The target was an Mss4-like protein from the Neocallimastigaceae, and the sequence used may be just one domain of it.

Target sequence: MVEYLLYKNSSKEELIEKENNTNSRNIYCPVCNCIVLRKNAVTANETKDEFTTTVPLPGNNDKMNFAEESPFFWEAKNQFTFENVGVSKSTGDGKRYLSCADCDFGPIGKIENNTKYLISADRVRYSLQ

The binder was an antibody Fv, numbered sequentially along each chain.

Starting design: VH: EVQLVESGGGLVKPGGSLRLSCAASGFNLQYVNMHWVRQAPGKGLEWVSSISKYSGGTYYADSVKGRFTISRDNSGNSLFLQMNSLRVEDTAVYYCARISQGSEGWEILVPSVNWGQGTLVTVSS VL: QSVLTQTPSASGTPGQRVTISCSGSRSFIGANGIYWFQQFPGAAPQLLIYRDSERASGVPARFSGSKSDTSASLAISGLRSEDEAHYYCAAIDRSRNAIVFGGGTKVTVL

Predicted complex (target, then binder):
Amino acid sequence: MVEYLLYKNSSKEELIEKENNTNSRNIYCPVCNCIVLRKNAVTANETKDEFTTTVPLPGNNDKMNFAEESPFFWEAKNQFTFENVGVSKSTGDGKRYLSCADCDFGPIGKIENNTKYLISADRVRYSLQ
Amino acid sequence: EVQLVESGGGLVKPGGSLRLSCAASGFNLQYVNMHWVRQAPGKGLEWVSSISKYSGGTYYADSVKGRFTISRDNSGNSLFLQMNSLRVEDTAVYYCARISQGSEGWEILVPSVNWGQGTLVTVSS
Amino acid sequence: QSVLTQTPSASGTPGQRVTISCSGSRSFIGANGIYWFQQFPGAAPQLLIYRDSERASGVPARFSGSKSDTSASLAISGLRSEDEAHYYCAAIDRSRNAIVFGGGTKVTVL
């Protein structure tokens, strides 16, 4: 398997290119390792925030609530920034969540105001560089 | 980057067998839907077979059912097509392909799509 | 079954607009997102359009897609000599977990 950098084994300084506030590394699905975002594609939104979802995890059909404080988010302006991305059809709470388009693993992020695509920094993996 | 590399094509007589391989890199093949697509000389694209992510359910075009078997080796990150009882009509370039297909409850916004460069199978006396 | 039918050829001079059609049943076309692939001689297909009208990364804006109940269209505005290729529409047939391809359209630049 190709080796990846986990958020917990990294620092913001390793992940954020200082001059442009962009991701310094490719971003991958934590399950299938498909590329989600290329290096230098998104900006860091350093708001810590929770998100909760009943969206099923891929492959086990398990529905559960979870609350998780994201350390920060990667912000894309639109869907075309992504190399692959899926979105939940319905969660029963009106919220829309992001997933890997290929293996359906999610949530890896959320959509705010139908205009901000936010990838949770600790729910994805990074290139070693 | 993502790469798909086919191999195993060649010349074979009618009734013979070949095994095609597709080595994948840049993603974990077991978690994605994979396909074989072929193109006879001067003709269009024709879907041959698919293997589903996770469960590994297999699907075949009517023209190849009972003769071809799709499989994958997760440890080697490779897709295979075992072709038996080959016919002249099976002569084609065979492509390994990946096209995202969302599960129930998800909508694809941006799909992953990748093709290999193909391997030629010639079935001739 | 769920066959996608394409016109076999289309042509234009540089700068013109060329439109390629892909027709099928309402139940298939209406239920599935349409892909368009470009294929140059000797090469593998490349994705141009997905979800009826969305351009793949790096695809020039002069390529556009649209869909009605029984057909899909690919338009090339400002035709260039490098657009000479075969073009295929496709969709995923979930009932058979198959990719359904149209027969292909050869675009010739005169």

The site on the target combined loops at Val31 to Cys34 and Ala101 to Pro107 with a stretch from helical Gln79 through a strand to Lys89. The antibody met it mostly through the heavy chain, especially CDR-H3. Every structure and outcome here was computed, and none was measured in an assay.

## Heavy-chain Tyr31

The first mutant changed heavy-chain tyrosine 31 to leucine. In CDR-H1, the tyrosine lay against the target's Val31 and Cys32. The mutant was predicted to bind more weakly. Its complex could not be modelled reliably, though a broad ring may cover this loop better than leucine.

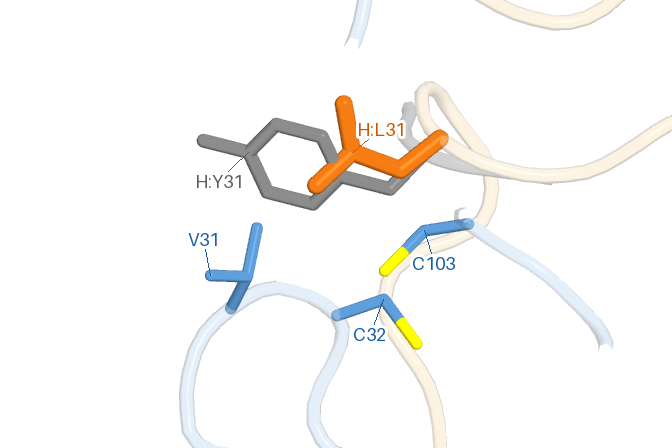
Heavy-chain tyrosine 31 (gray) to leucine (orange), with the target's Val31, Cys32 and Cys103 in blue. The close-ups each come from a single predicted structure, whose polar contacts are dashed; the description keeps to bonds found in a majority of the models.

## Heavy-chain Arg98

Changing heavy-chain arginine 98 to valine replaced the CDR-H3 residue that formed a salt bridge with the target's Asp102. This was predicted to be harmful. No dependable structure emerged, but a short, uncharged valine would presumably leave the aspartate without its positive partner.

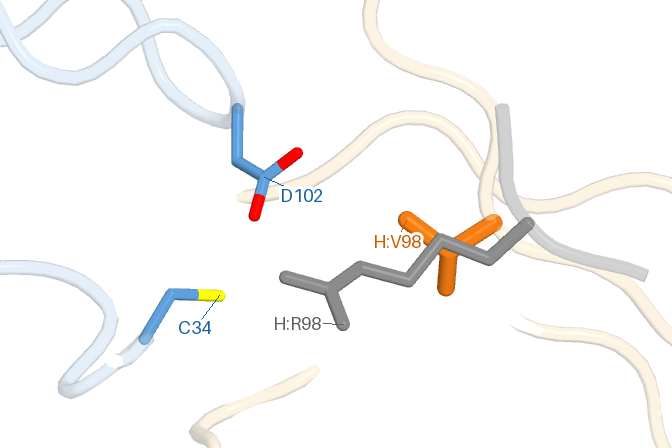
Heavy-chain arginine 98 to valine, with target Cys34 and Asp102.

## Light-chain Tyr50

Next came light-chain tyrosine 50 to aspartate, at a framework position that only grazed the target's Gln79 and Phe80. Weaker binding was predicted. The antibody's placement was uncertain, and such faint original contacts explain little.

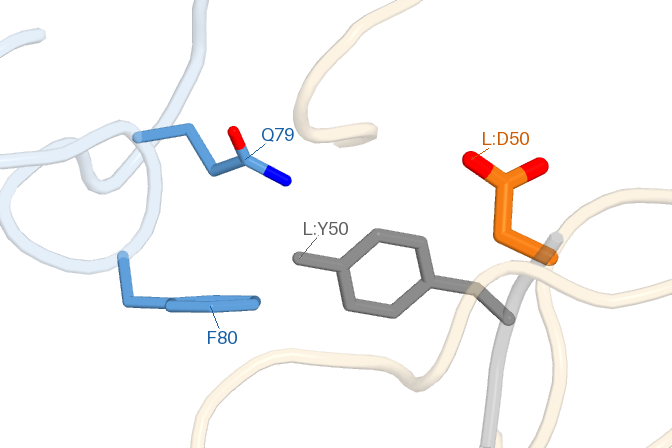
Light-chain tyrosine 50 to aspartate, with target Gln79 and Phe80.

## Heavy-chain Gly105

In CDR-H3, heavy-chain glycine 105 to lysine altered a residue whose backbone hydrogen-bonded to that of the target's Lys89. The mutant was predicted to bind more tightly and became the working design.

The lysine kept that bond and added no contact itself. However, heavy-chain Trp106 gained packing on target Pro107 and a hydrogen bond to the Asp104 backbone, while the backbone of heavy-chain Ser103 switched from target Asp104 to Lys89. Replacing a flexible glycine may have steadied the loop.

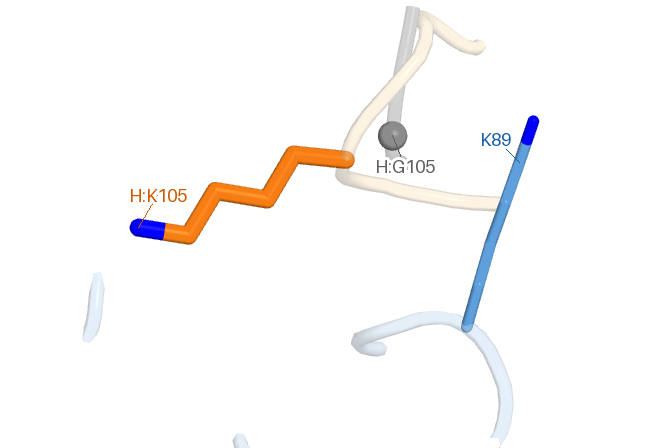
Heavy-chain glycine 105 to lysine, with target Lys89.

## Heavy-chain Gly102

Heavy-chain glycine 102 to leucine put a side chain where CDR-H3 had no consistent target contact. The mutation was predicted to be harmless but no help, and was not kept.

Leucine rested on the target's Ala101, Asp102 and Asp104. Meanwhile heavy-chain Ser112 gained a hydrogen bond to target Asn84, Ser103 of the same loop swung back to target Asp104, and heavy-chain Arg98 and Trp106 lost some packing. Gains and losses apparently cancelled.

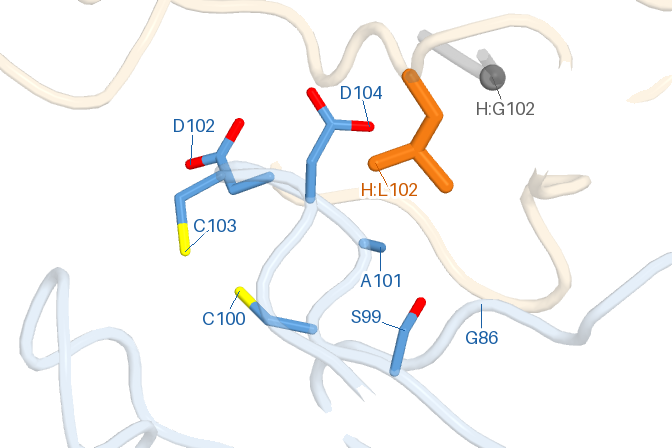
Heavy-chain glycine 102 to leucine, with target residues including Ala101, Asp102 and Asp104.

## Heavy-chain Gln101

Next door, heavy-chain glutamine 101 to serine shortened a residue that just brushed the target's Ala101 and Asp104. This was predicted to be helpful and joined heavy-chain Lys105 in the working design.

Serine's contacts were equally faint, but heavy-chain Ser112 now hydrogen-bonded to target Asp102. The benefit was probably indirect, with the smaller residue letting the loop settle.

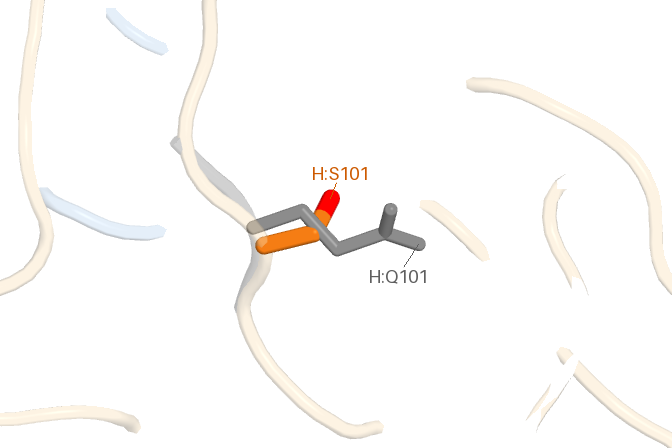
Heavy-chain glutamine 101 to serine, with no target residue close enough to draw.

## Heavy-chain Lys53

In CDR-H2, heavy-chain lysine 53 to arginine preserved the charge. The lysine hydrogen-bonded to the target's Asp102 backbone and formed a salt bridge with Asp104. The mutant was predicted to bind more weakly.

Arginine kept the hydrogen bond and leaned on target Cys103, but the salt bridge disappeared. Reach and shape evidently mattered along with charge.

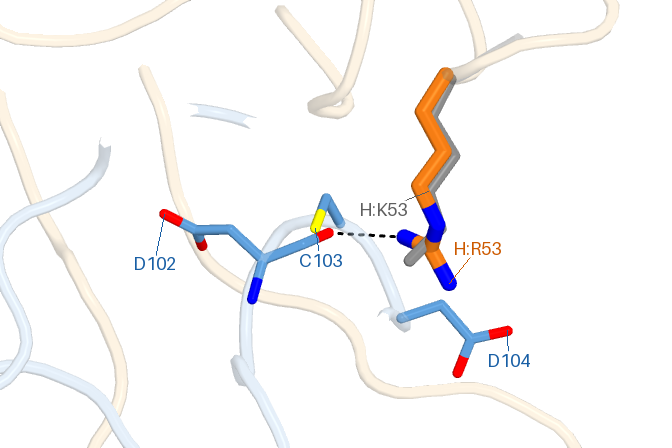
Heavy-chain lysine 53 to arginine, with target Asp102, Cys103 and Asp104.

## Heavy-chain Gly102 beside Ser101

Heavy-chain glycine 102 to leucine was tried again, now beside serine, with the glycine still lacking a steady target contact. This time it was predicted to be harmful.

Leucine met the target's Ala101 and Asp104, and heavy-chain Ser112 traded its bond to target Asp102 for one to Asn84. The earlier design had no such bond to lose, which may explain the difference.

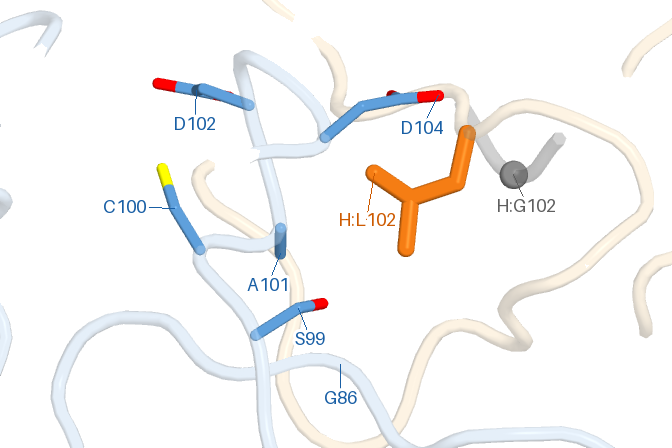
Heavy-chain glycine 102 to leucine, with target residues including Ala101, Asp102 and Asp104.

## Heavy-chain Lys105

Heavy-chain lysine 105 to glycine restored the starting residue where the lysine's only contact was its backbone bond to target Lys89. The prediction was for weaker binding.

That bond survived, but heavy-chain Ser100 and Ser112 both let go of target Asp102, and heavy-chain Leu109 left target Gln79. This again suggested an effect on the whole loop.

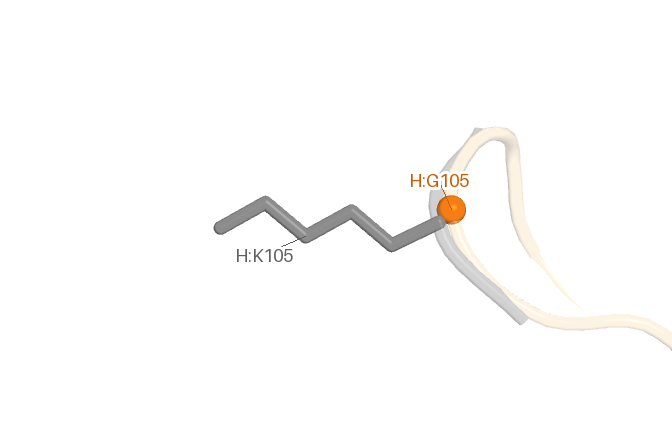
Heavy-chain lysine 105 to glycine, with no target residue close enough to draw.

## Heavy-chain Asn28

In CDR-H1, heavy-chain asparagine 28 to serine changed a residue that lay against the target's Cys32 and bonded to it backbone to backbone. This was predicted to be harmful.

Serine kept both contacts and added a hydrogen bond to target Asn33, but heavy-chain Ser112 lost its bond to target Asp102. That loss may have outweighed the local gain.

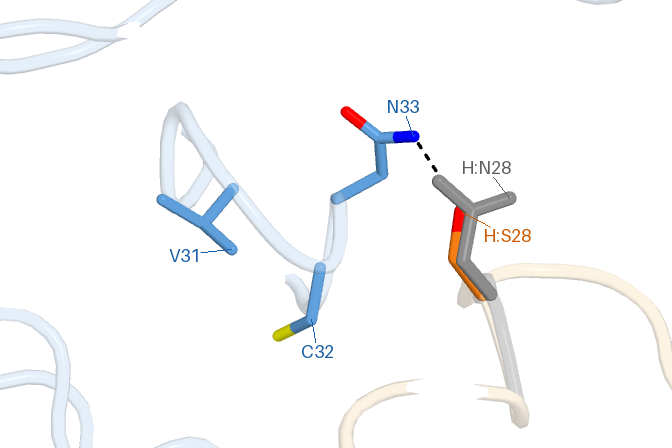
Heavy-chain asparagine 28 to serine, with target Val31, Cys32 and Asn33.

## Heavy-chain Ile108

Heavy-chain isoleucine 108 to valine trimmed one carbon from a CDR-H3 side chain resting on the target's Ala101. Tighter binding was predicted, and valine entered the working design.

It rested on the same alanine, so the contacts did not explain the gain. The smaller residue perhaps fitted a tight space more easily.

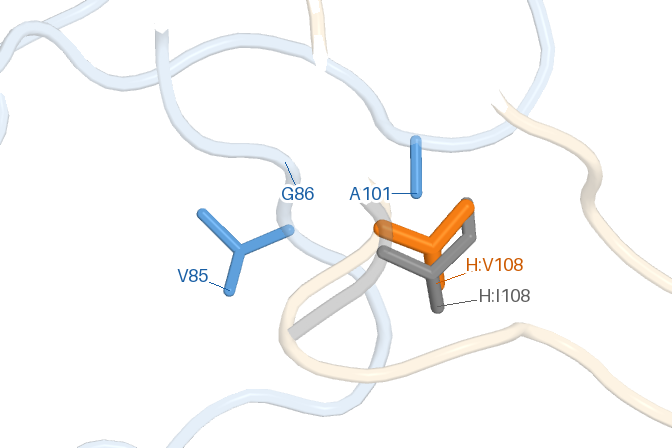
Heavy-chain isoleucine 108 to valine, with target Val85, Gly86 and Ala101.

## Heavy-chain Lys105 with Val108

In this background, heavy-chain lysine 105 to glycine was repeated, the lysine still bonding through its backbone to target Lys89. The mutant was predicted to bind far more weakly.

No contact changed to account for this. A more flexible loop could cost more to order on binding, which would fit every comparison at this position.

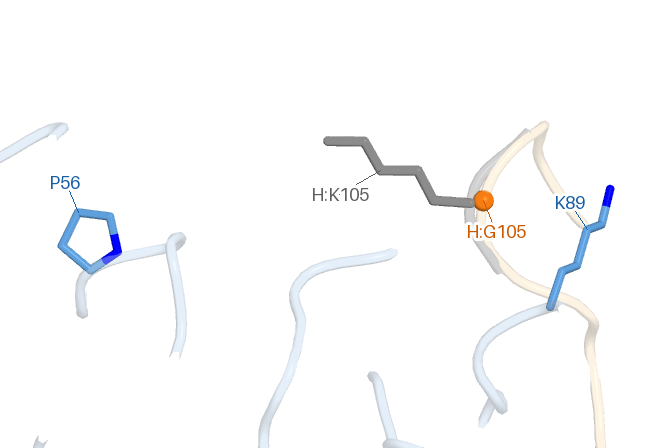
Heavy-chain lysine 105 to glycine, with target Pro56 and Lys89.

## Heavy-chain Ser112

Heavy-chain serine 112 to leucine replaced the hydroxyl that hydrogen-bonded to the target's Asp102. The mutation was predicted to be harmful. Leucine instead touched target Cys34 and Asn84, packing that seemingly could not replace the polar bond.

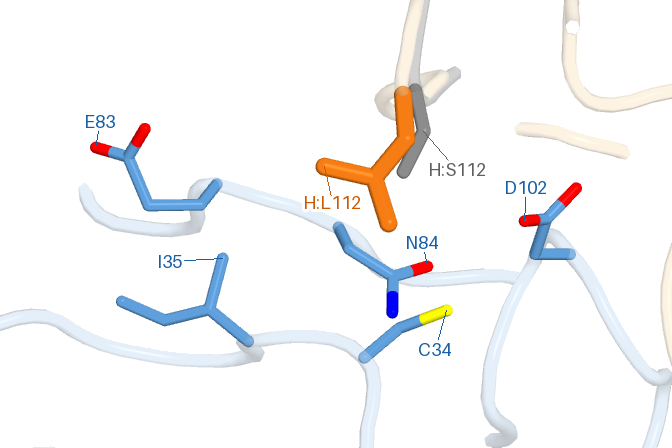
Heavy-chain serine 112 to leucine, with target residues including Cys34, Asn84 and Asp102.

## Another residue at heavy-chain 112

Heavy-chain serine 112 to aspartate changed that same partner of target Asp102. Binding was predicted to be weaker.

The aspartate hydrogen-bonded to target Asn84 but pressed its negative charge close to Asp102, probably causing repulsion. At target Cys103, heavy-chain Lys53 gained packing while heavy-chain Tyr54 lost its hydrogen bond. Both substitutions suggested that this spot suited a small hydrogen-bond donor.

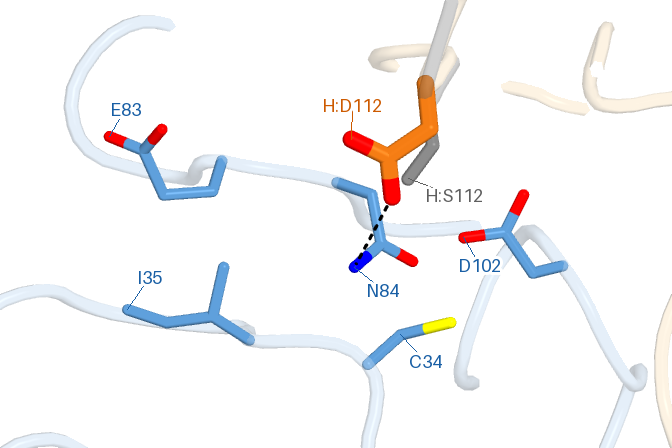
Heavy-chain serine 112 to aspartate, with target residues including Asn84 and Asp102.

## Heavy-chain Leu109

Heavy-chain leucine 109 to glutamine altered a CDR-H3 residue that sat against the target's Gln79 and Val85 and bonded to the Val85 backbone. This was predicted to be very harmful. The model gave no trustworthy arrangement, but a polar amide would likely suit this hydrophobic strand poorly.

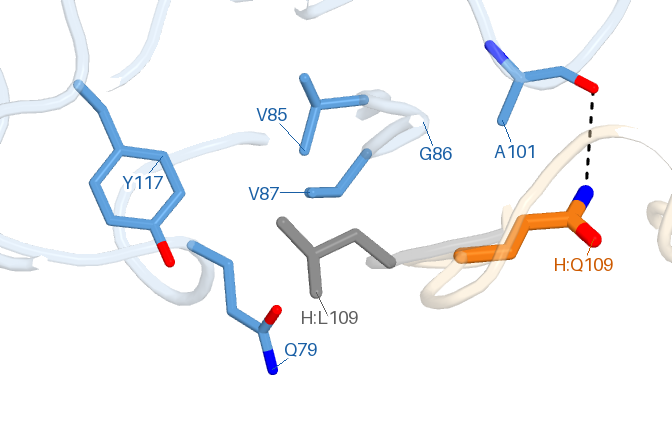
Heavy-chain leucine 109 to glutamine, with target residues including Gln79, Val85 and Val87.

## Light-chain Arg51

In CDR-L2, light-chain arginine 51 to tyrosine replaced a residue in marginal contact with the target's Gln79. Much weaker binding was predicted.

Tyrosine found no lasting target contact. Heavy-chain Glu104 lost a backbone hydrogen bond to target Lys89, while heavy-chain Leu109 gained packing on target Val87. The arginine may have supported CDR-H3, though these shifts hardly explain so large a loss.

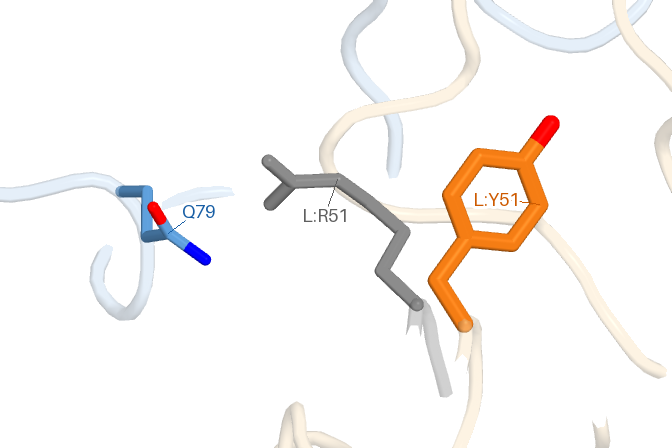
Light-chain arginine 51 to tyrosine, with target Gln79.

## Heavy-chain Val108

Heavy-chain valine 108 to leucine enlarged the side chain lying on the target's Ala101. The mutant was predicted to bind far more weakly.

Leucine only skimmed target Val85 and Ala101. Heavy-chain Leu109 gained packing on target Val87, but heavy-chain Ser100 lost its hold on target Ala101 and Asp102, and heavy-chain Asn28 its packing on target Cys32. Valine and isoleucine both branch next to the backbone, so this position seemed to favor that shape, preferably small.

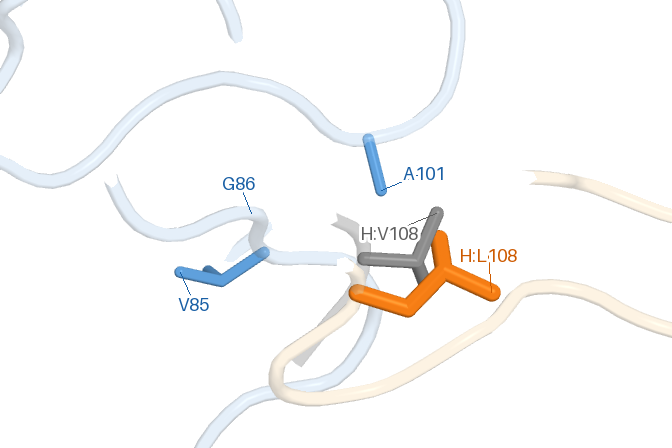
Heavy-chain valine 108 to leucine, with target Val85, Gly86 and Ala101.

## The design and its target

The best design carried three heavy-chain mutations: glutamine 101 to serine, glycine 105 to lysine and isoleucine 108 to valine. It was predicted to bind far more tightly than the starting design, with moderate confidence in the modelled interface.

Final design: VH: EVQLVESGGGLVKPGGSLRLSCAASGFNLQYVNMHWVRQAPGKGLEWVSSISKYSGGTYYADSVKGRFTISRDNSGNSLFLQMNSLRVEDTAVYYCARISSGSEKWEVLVPSVNWGQGTLVTVSS VL: QSVLTQTPSASGTPGQRVTISCSGSRSFIGANGIYWFQQFPGAAPQLLIYRDSERASGVPARFSGSKSDTSASLAISGLRSEDEAHYYCAAIDRSRNAIVFGGGTKVTVL

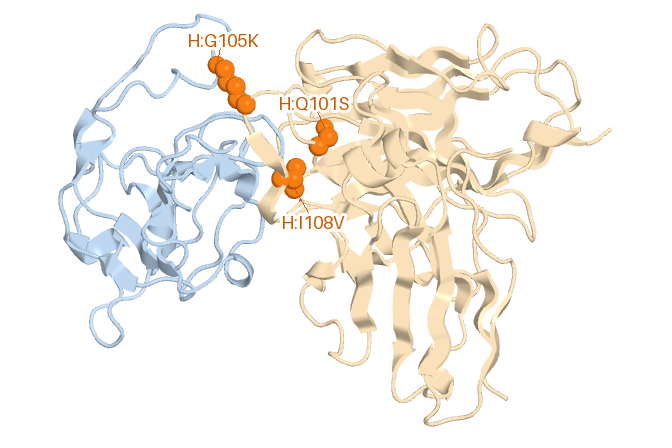
The whole final complex, with the target pale blue, the binder pale orange and the mutated side chains as orange spheres.

The predictions favored a CDR-H3 whose backbone paired with the target's Val85, Val87 and Lys89. Along that loop they favored small, branched heavy-chain Val108, hydrophobic Leu109, and Lys105 and Ser101, which seemed to act indirectly. Heavy-chain Trp106 packed broadly but was never varied.

The target's acidic loop was best met by positive charges and hydroxyls: heavy-chain Arg98, Ser100 and Ser112 for Asp102, and heavy-chain Lys53 for Asp104. Over target Val31 and Cys32, the predictions preferred heavy-chain Tyr31 and Asn28.

They argued against negative charge beside target Asp102, leucine at heavy-chain 102, 108 or 112, glycine at 105 and a polar residue at 109. They also favored keeping light-chain Tyr50 and Arg51, however slight their direct contact with the target.